# Antibody Fv designs against a Chromobacterium DUF3630 protein

The target is a DUF3630 domain-containing protein from Chromobacterium.

Target sequence (residues written without a prefix): MKNKLKLSRSIVSYDALSDIDETFNLGDETLLFSLKEDILQIECEPLGVLVDVGWYPEFNPRGRFRIYVIQHGDWDQPLEEKTAKNLAQLFDALTAIIERHAL

Starting Fv (heavy chain H: and light chain L:, each numbered sequentially): VH: QITLKESGPTLVKPTQTLTLTCTFSGFSLTVGRLGVSWIRQPPGKALEWLALIDGEDDKFNNPSLKSRLTVTKDTSKNQVVLTMTNMDPVDTATYYCARSHYKKPFKYWGQGTLVTVSS VL: DIQMTQSPSSLSTSVGDRVTITCRASQGIRNKLAWYQQKPGKAPKLLIYEASKLQSGVASRFSGSGSGTDFTFTISSLQPEDVATYFCQQRDSIPLTFGQGTKLEIK

Predicted starting complex, target first:
């Protein structure tokens, strides 16, 4: 999944997304243990932007991916907060975020 | 501006139930991952994280105290309530509420309220 | 639960001196460690997050380093207003746990 993201000014600074089983069976405990609050971080140094992806509540089949777009470390006022219930929605949200911010 | 303030009794007898209210402003707990944690500090000792409730009503309790703790919220009043049963003198501590983002560090704290448990 | 052990428990030193405090986790916590300053009768103040990142508005004389299990907090040149107790905290797993604290005084 991360290898399909087209980044122009950003790097993937943390990646646990590749450890997630792409079948995405929420009934599988092995999958659930990979659904952590720290899954993917994309950093754009020129813009001071961080894209932070996690699953919340952690390890919970009723959770969801949460995506935060943070500028200049301002977690009090994110530029964006998005959710996704599966990998396809996550990829679509990340692609849109990358395009909106020219990341 | 983000503020939190703890309120409730300052003296509780052993076996009684403690009820503390955190009143906050500058954010809401209606949706999302943002929450409020309760943390306590016995005099001269380490801080102990107690519980967390978030905007989606997910609740997390310290396992060492889980049977004694209940955390609830009233979003219309911007309040979170901690209830702790069967109080004992070892539970004497300053109790804080803090704005939480799950496991992220605590940036915004209330001033704390000292609760003394004695007969 | 992850136990956090701080050293020393107290420290008395002079204005302008370099201060070093260590924190050890009972298991690996990556860089998920924060440092707090607490003055008597006050709530803790966040200084350092992610082991080494300085919180906004915190003086540059404060710094942190380490990863895994061994972490260090440093004040490069002690100032009178730095008299306080300092705590580390792990944020890798629930329950979140704190070190016992290091009381810093000026002699």
């Amino acid at each position: 999944m991360k290898n399909k993201l087209k980044l122009s000014r950003s790097i993937v600074s943390y990646d646990a997304l590749s450890d997630i089983d792409e079948t995405f069976n929420l009934g599988d405990e092995t999958l659930l243990f990979s659904l952590k609050e720290d899954i993917l971080q994309i950093e754009c140094e020129p813009l001071g932007v961080l894209v932070d992806v996690g699953w919340y509540p952690e390890f919970n089949p009723r959770g969801r991916f949460r995506i935060y777009v943070i500028q200049h470390g301002d977690w009090d006022q994110p530029l964006e907060e998005k959710t996704a219930k599966n990998l396809a929605q996550l990829f679509d949200a990340l692609t849109a975020i990358i395009e909106r911010h020219a990341l | 501006q983000i503020t939190l303030k703890e309120s409730g009794p300052t003296l509780v007898k052993p076996t009684q139930t403690l009820t503390l209210t955190c009143t906050f402003s500058g954010f809401s707990l209606t949706v999302g991952r943002l929450g409020v944690s309760w943390i306590r500090q016995p005099p001269g000792k380490a801080l102990e994280w107690l519980a967390l409730i978030d905007g989606e009503d997910d609740k997390f309790n310290n396992p060492s105290l889980k049977s004694r703790l209940t955390v609830t919220k009233d979003t219309s009043k911007n309040q979170v309530v901690l209830t702790m049963t069967n109080m004992d003198p070892v539970d004497t501590a300053t109790y804080y509420c803090a704005r939480s983002h799950y496991k992220k560090p605590f940036k915004y704290w209330g001033q704390g309220t000292l609760v003394t448990v004695s007969s | 639960d992850i136990q956090m052990t701080q050293s020393p428990s107290s420290l008395s030193t002079s204005v302008g001196d370099r201060v070093t405090i260590t924190c050890r986790a009972s298991q690996g916590i990556r860089n998920k460690l924060a440092w707090y300053q607490q003055k008597p009768g006050k709530a803790p103040k966040l200084l350092i997050y992610e082991a080494s990142k300085l919180q906004s508005g915190v003086a540059s004389r404060f710094s942190g380093s380490g990863s895994g299990t061994d972490f260090t907090f440093t004040i490069s040149s002690l100032q009178p207003e730095d008299v306080a107790t300092y705590f580390c905290q792990q944020r890798d797993s629930i329950p979140l746990t704190f070190g016992q604290g290091t009381k810093l005084e000026i002699k």

All structures and outcomes here are computed predictions, and none has been confirmed by experiment.

## H:E56R/L:R30M

With H:E56R/L:R30M, predicted affinity is far lower than for the starting Fv, which remains the template, the best design so far. In the template, H:E56 in CDR-H2 forms a salt bridge with target R66, while L:R30 in CDR-L1 pairs with D38 and hydrogen-bonds to Y14. The new design has no reliable pose, but placing arginine opposite R66 and removing a partner of D38 could both hurt.

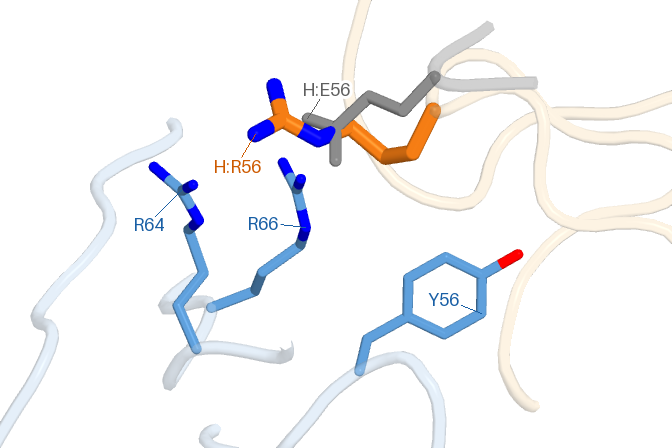
H:E56R laid onto the template's pose near target Y56, R64 and R66, with the old side chain gray, the new one orange and target residues blue. Only one of the repeated predictions is pictured each time, with dashes for its possible hydrogen bonds; the description keeps to bonds found in a majority of the models.

## H:R99H/L:R30L

Predicted affinity falls steeply with H:R99H/L:R30L. The template's H:R99, at the base of CDR-H3, pairs with target D76, as L:R30 does with D38. The Fv can no longer be placed with confidence, plausibly because neither leucine nor a mostly neutral histidine supplies the lost charge.

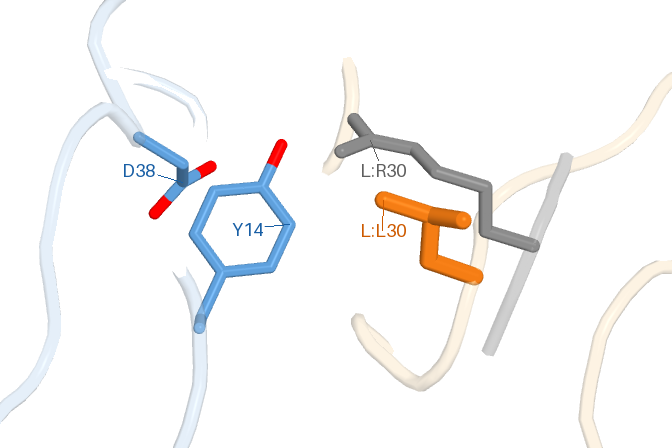
L:R30L beside target Y14 and D38.

## H:E56R/H:Y102F/H:K107R

H:E56R/H:Y102F/H:K107R gives much lower predicted affinity. In the template, H:Y102 in CDR-H3 rests against target E37, Y56 and E58 and hydrogen-bonds to E58, whereas H:K107 has no stable contact. The new pose is uncertain. Repulsion between H:R56 and target R66 is again a suspect, though the swaps cannot be judged separately.

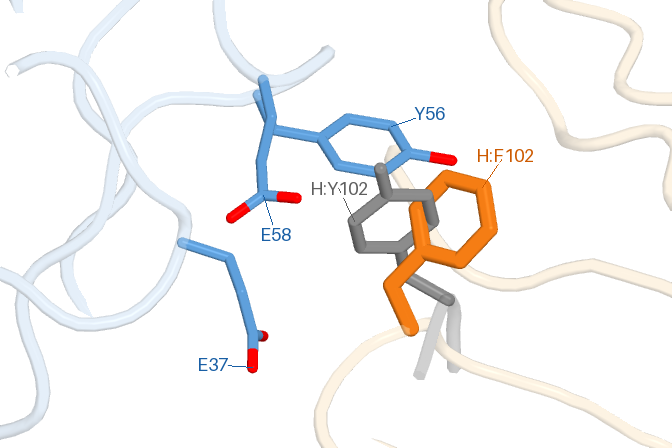
H:Y102F laid onto the template's pose, with target E37, Y56 and E58.

## H:Y102E/L:K32R

The H:Y102E/L:K32R design is far lower in predicted affinity and has no dependable pose. Glutamate would replace an aromatic ring with a negative charge next to target E37 and E58, a likely source of repulsion. L:K32 in CDR-L1 bridges to D38 in the template, and arginine keeps its charge but changes its shape.

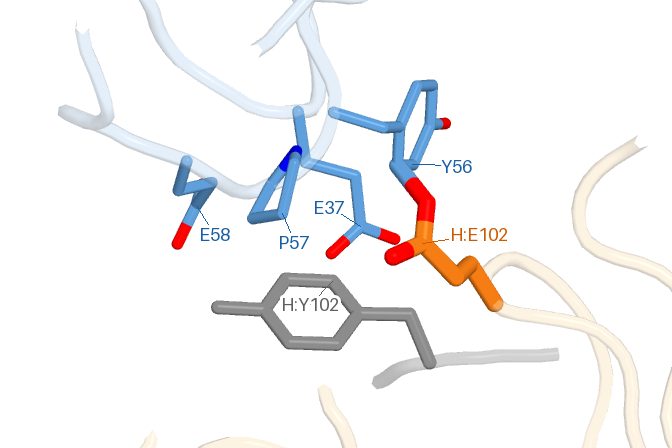
H:Y102E among target E37, Y56, P57 and E58.

## H:D54I/L:K32Y

H:D54I/L:K32Y lowers predicted affinity sharply. H:D54 in CDR-H2 lies against target Y56 and forms a hydrogen bond that an isoleucine side chain cannot make. Tyrosine likewise cannot reproduce the salt bridge from L:K32 to D38. Either loss may matter, and the new complex is too uncertain to interpret.

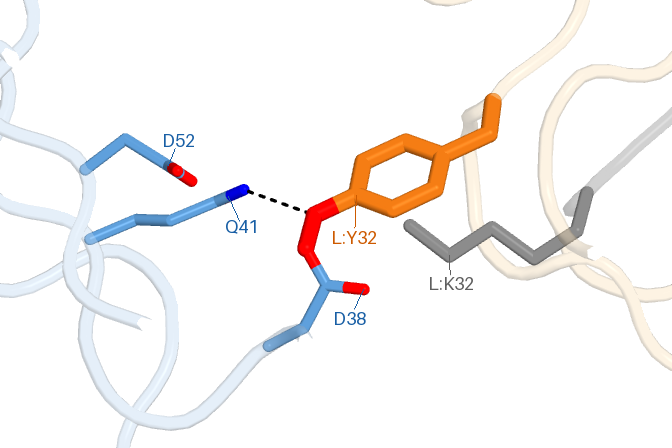
L:K32Y near target D38, Q41 and D52.

## H:Y102R/H:Y108N/L:R91N

Predicted affinity is much lower for H:Y102R/H:Y108N/L:R91N. In the template, L:R91 in CDR-L3 pairs with target E37, and H:Y108 only grazes D76. No trustworthy pose emerges. Arginine at H:102 might seem suited to the nearby glutamates, but it gives up the ring that lies against Y56, one possible cause of the drop.

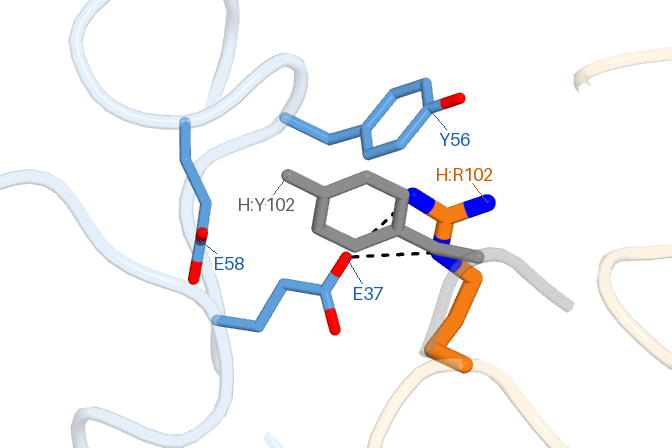
H:Y102R with target E37, Y56 and E58.

## H:Y102W/H:K103L

H:Y102W/H:K103L leaves predicted affinity about the same, so the template stays. Tryptophan keeps the packing against target E37 and Y56 but loses the contacts with E58. H:K103 lies along E37 and bridges to E58, while leucine only brushes them.

In the shifted pose, H:K104 gains a salt bridge with D38 and L:R30 settles against Y14, although H:R33 nears the like charge of R66. Gains and losses appear to cancel.

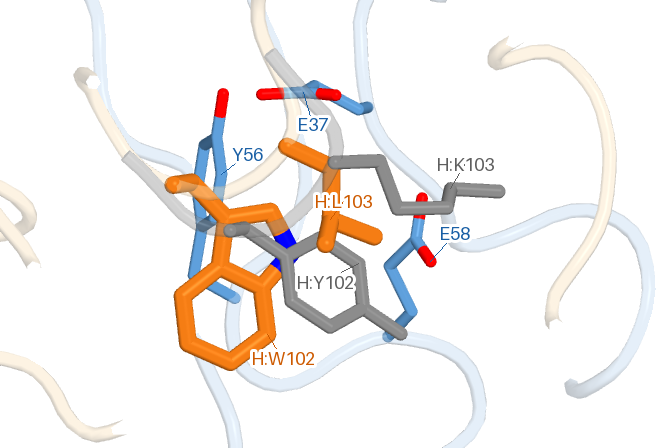
H:Y102W/H:K103L beside target E37, Y56 and E58.

## H:R33N/H:D58I

With H:R33N/H:D58I, predicted affinity is lower. H:R33 in CDR-H1 bridges to target E37 and stretches across Y56, R66 and Y68. The shorter asparagine keeps only Y68 of these and adds a hydrogen bond to E81. Position H:58 touches P57 both before and after its swap.

The pose moves, and H:Y102 and H:K103 lose their packing against E37 as H:K103 picks up W75. The new contacts probably do not repay the looser hold on E37.

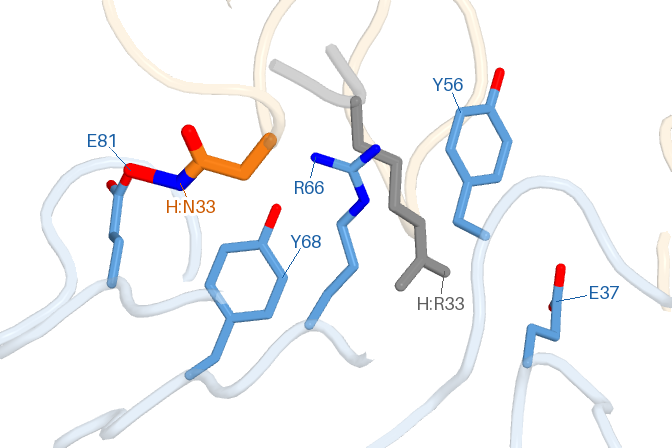
H:R33N among target E37, Y56, R66, Y68 and E81.

## H:R33Y/L:R91Y

A large drop in predicted affinity follows H:R33Y/L:R91Y. Both arginines form salt bridges with target E37 in the template, and tyrosines bring bulk without charge. That is a plausible cause, though there is no credible new pose to check it against.

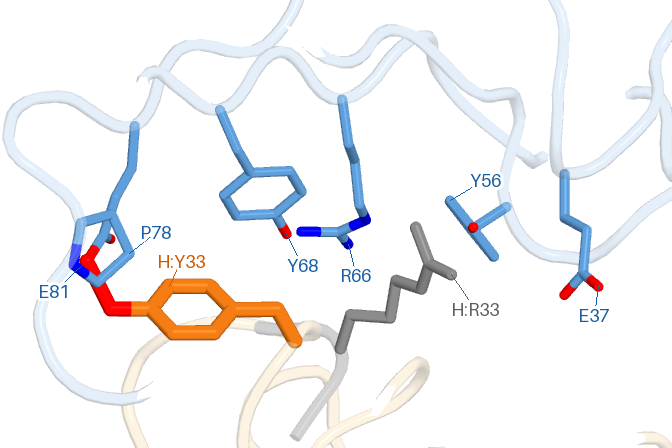
H:R33Y near target E37, Y56, R66 and Y68.

## H:F60Y/H:Y102F

Predicted affinity is higher with H:F60Y/H:Y102F, and this design becomes the template. H:F102 still lies against target E37, Y56 and E58, so the lost hydrogen bond to E58 seems dispensable. In CDR-H2, H:F60 touches P57, whereas H:Y60 has no lasting contact.

The pose shifts, giving H:K104 added salt bridges with D38 and D52 while bringing the charge of H:R33 close to R66. Better charge pairing at H:K104 may explain the gain, but neither swap can be credited alone.

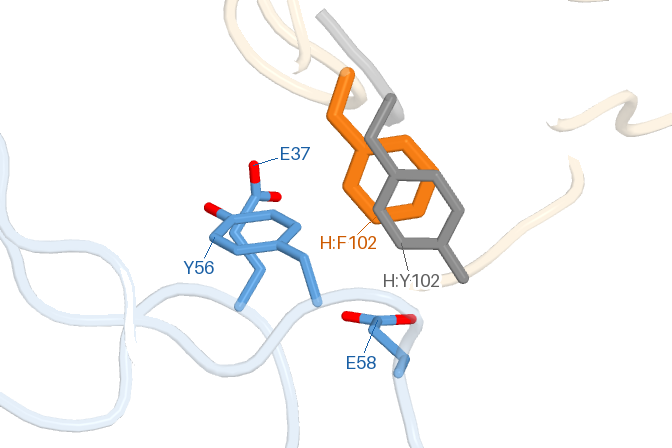
H:Y102F beside target E37, Y56 and E58.

## H:H101S/H:K104R/L:R91Y

Against the new template, H:H101S/H:K104R/L:R91Y has far lower predicted affinity. Before the swaps, H:H101 in CDR-H3 sits against target Y68 and W75. H:K104 also touches W75 and pairs with E37, D38 and D52, while L:R91 pairs with E37 and D38. The new pose is unresolved, but the swaps may disturb both aromatic packing and the fit to this acidic cluster.

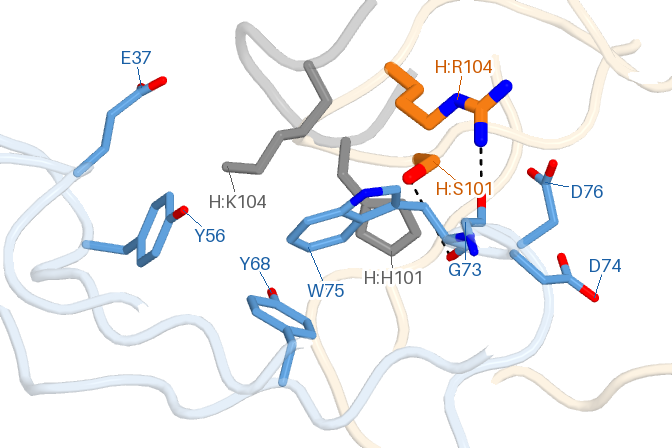
H:H101S/H:K104R with target residues including E37, Y68, W75 and D76.

## L:R30H/L:R91N

L:R30H/L:R91N makes predicted affinity much lower. In this template, L:R30 rests on target Y14 and hydrogen-bonds to it and to the D38 backbone, despite the nearby positive K36. Histidine holds none of these contacts, and L:N91 loses the bridges to E37 and D38.

As the Fv moves, H:F102 leaves E58, H:K103 trades its E58 bridge for E37, and H:K104 loses its bridge to E37. L:Y49 gains contact with G73. The light chain thus seems to help position CDR-H3.

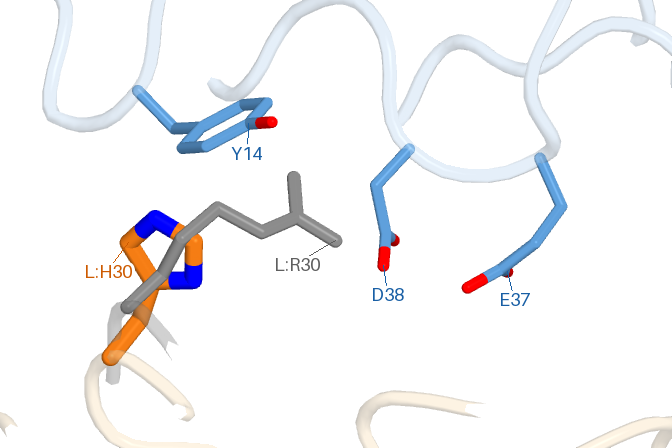
L:R30H near target Y14, E37 and D38.

## H:H101S/H:K104R/H:P105V

For H:H101S/H:K104R/H:P105V, predicted affinity is far lower. Serine only skims target W75 and D76, where histidine packs against Y68 and W75. H:R104 retains just the E37 salt bridge, and H:105 has no stable contact either way.

In the altered pose, H:F102 moves from E37 and E58 to Y68 and W75, and H:K103 stops packing on E37. Keeping the loop's charge is apparently not enough, and losing proline may also change its shape.

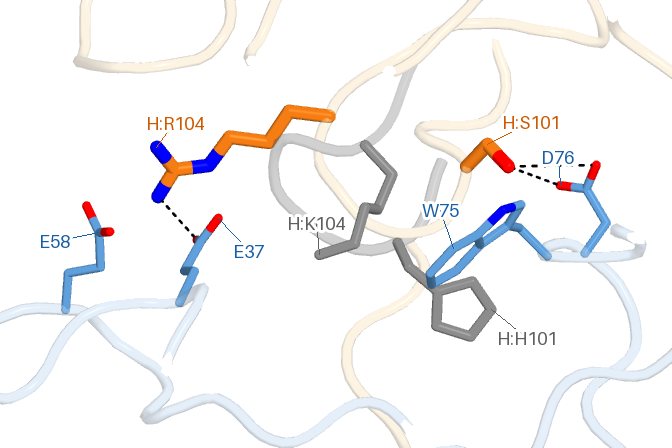
H:H101S/H:K104R with target E37, E58, W75 and D76, the template laid onto the new pose.

## H:G35A/L:L33V

H:G35A/L:L33V raises predicted affinity, and both swaps join the template. Neither position, in CDR-H1 and CDR-L1 respectively, makes a steady contact with the target before or after, so contacts do not explain the result. An effect on how the loops are supported is possible.

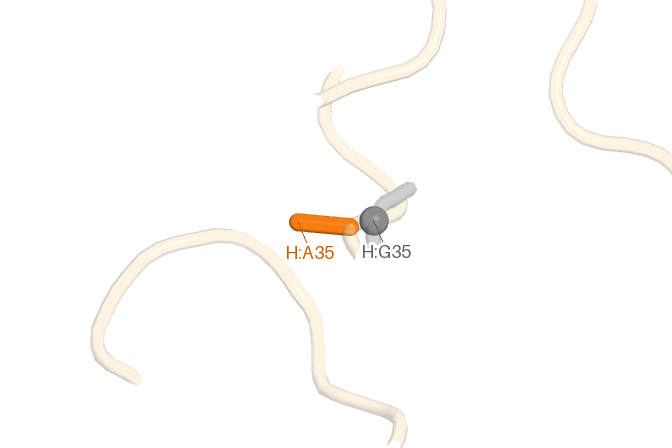
H:G35A, with no target residue close enough to draw.

## H:R33N/L:R30N

Predicted affinity ends up much lower with H:R33N/L:R30N. In the current template, H:R33 lies against target Y56, close to the like charge of R66. Asparagine touches Y68 instead, and L:N30 lets go of Y14 and the D38 backbone. The shifted pose separates L:E50 from the similarly charged D38, but the lost contacts seem to outweigh any relief from repulsion.

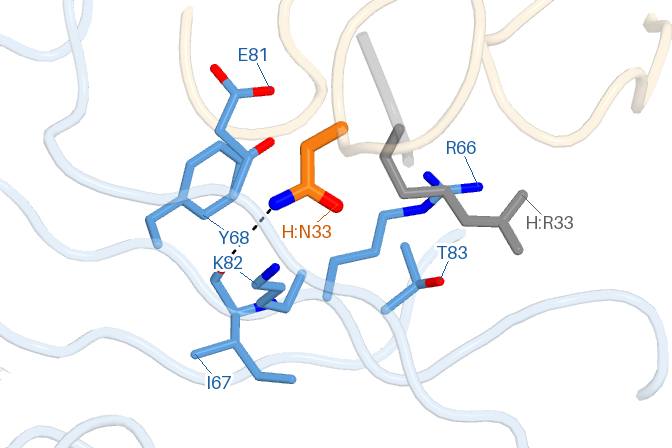
H:R33N near target R66, Y68 and E81, the template laid onto the new pose.

## H:G32P/H:Y108R/L:R91G

The H:G32P/H:Y108R/L:R91G design has higher predicted affinity and takes over as the template. H:G32 in CDR-H1 hardly reaches target R66 and E81, whereas proline packs against R66, and H:E56 regains its salt bridge with that arginine.

H:R108 loses the packing and hydrogen bond that H:Y108 makes with D76, and L:G91 gives up the bridges to E37 and D38. The H:K104 bridge to D52 and the L:R30 hydrogen bond to Y14 also go. The fit around R66 may outweigh these losses, although no swap is tested alone.

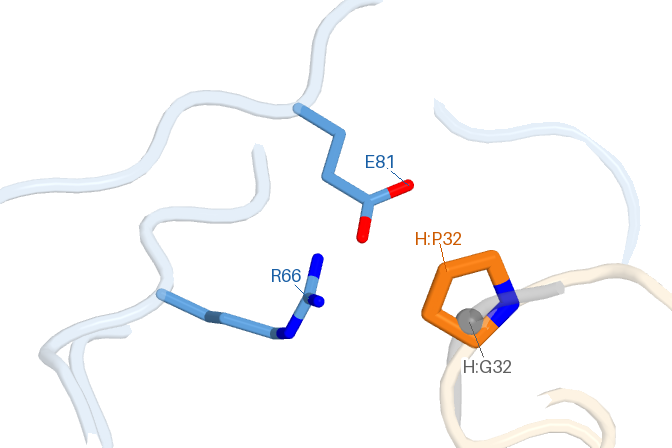
H:G32P beside target R66 and E81.

## H:R99D/H:K103L

H:R99D/H:K103L sends predicted affinity far lower, and the template is kept. H:R99 pairs with target D76, so aspartate would set acid against acid, while leucine cannot keep the H:K103 bridge to E58. No reliable pose results. Since H:K103L is tolerated alongside H:Y102W in an earlier design, the charge reversal is the likelier cause.

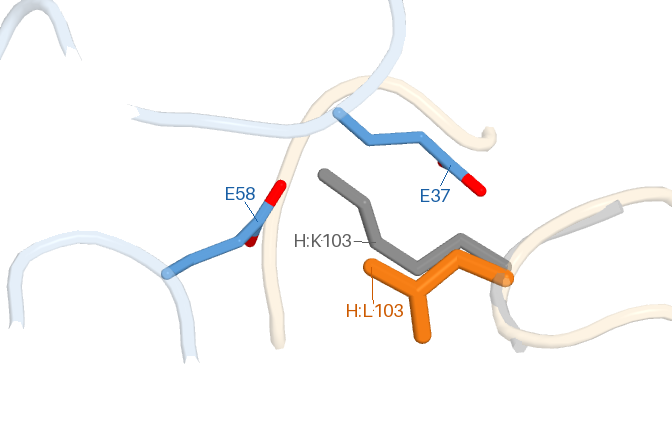
H:K103L laid onto the template's pose, with target E37 and E58.

## H:G32P/H:G35A/H:F60Y/H:Y102F/H:Y108R/L:L33V/L:R91G

These accumulated swaps make up the best design overall. Its predicted affinity is far higher than that of the starting Fv, and its interface is modelled with moderate confidence.

Final Fv: VH: QITLKESGPTLVKPTQTLTLTCTFSGFSLTVPRLAVSWIRQPPGKALEWLALIDGEDDKYNNPSLKSRLTVTKDTSKNQVVLTMTNMDPVDTATYYCARSHFKKPFKRWGQGTLVTVSS VL: DIQMTQSPSSLSTSVGDRVTITCRASQGIRNKVAWYQQKPGKAPKLLIYEASKLQSGVASRFSGSGSGTDFTFTISSLQPEDVATYFCQQGDSIPLTFGQGTKLEIK

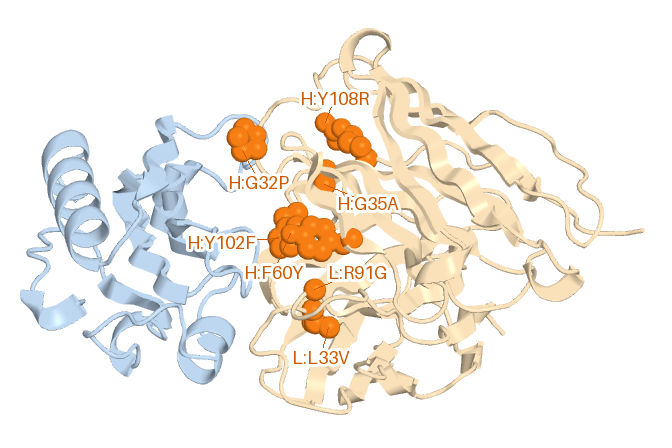
The whole final complex, with the target pale blue, the binder pale orange and side chains that differ from the start as orange spheres.

## What the predictions favor

The predictions favor a binder that meets this target's acidic loops with positive side chains and its aromatic residues with rings. Every design combines swaps, so preferences at single positions are inferences.

CDR-H3 carries most of the interface. H:R99 and H:K107 pair with target D76, H:K103 with E58, and H:K104 with E37 and D38. H:H101 covers Y68 and W75. H:102 suits an aromatic ring against E37 and Y56, with phenylalanine in the best design and tyrosine or tryptophan also accommodated.

On one flank, the long side chain of L:R30 reaches Y14 and the D38 backbone, and L:K32 supplies a positive partner for D38. On the other, H:R33 rests on Y56, while R66 is met by the compact ring of H:P32 and the negative charge of H:E56.

The predictions argue against reversing the charge at H:56 or H:99, putting a charged residue at H:102, combining H:H101S with H:K104R, or replacing H:R33, L:R30 or L:K32. Not every salt bridge is required: designs with asparagine or tyrosine at L:91 fare poorly, yet the best one has glycine there.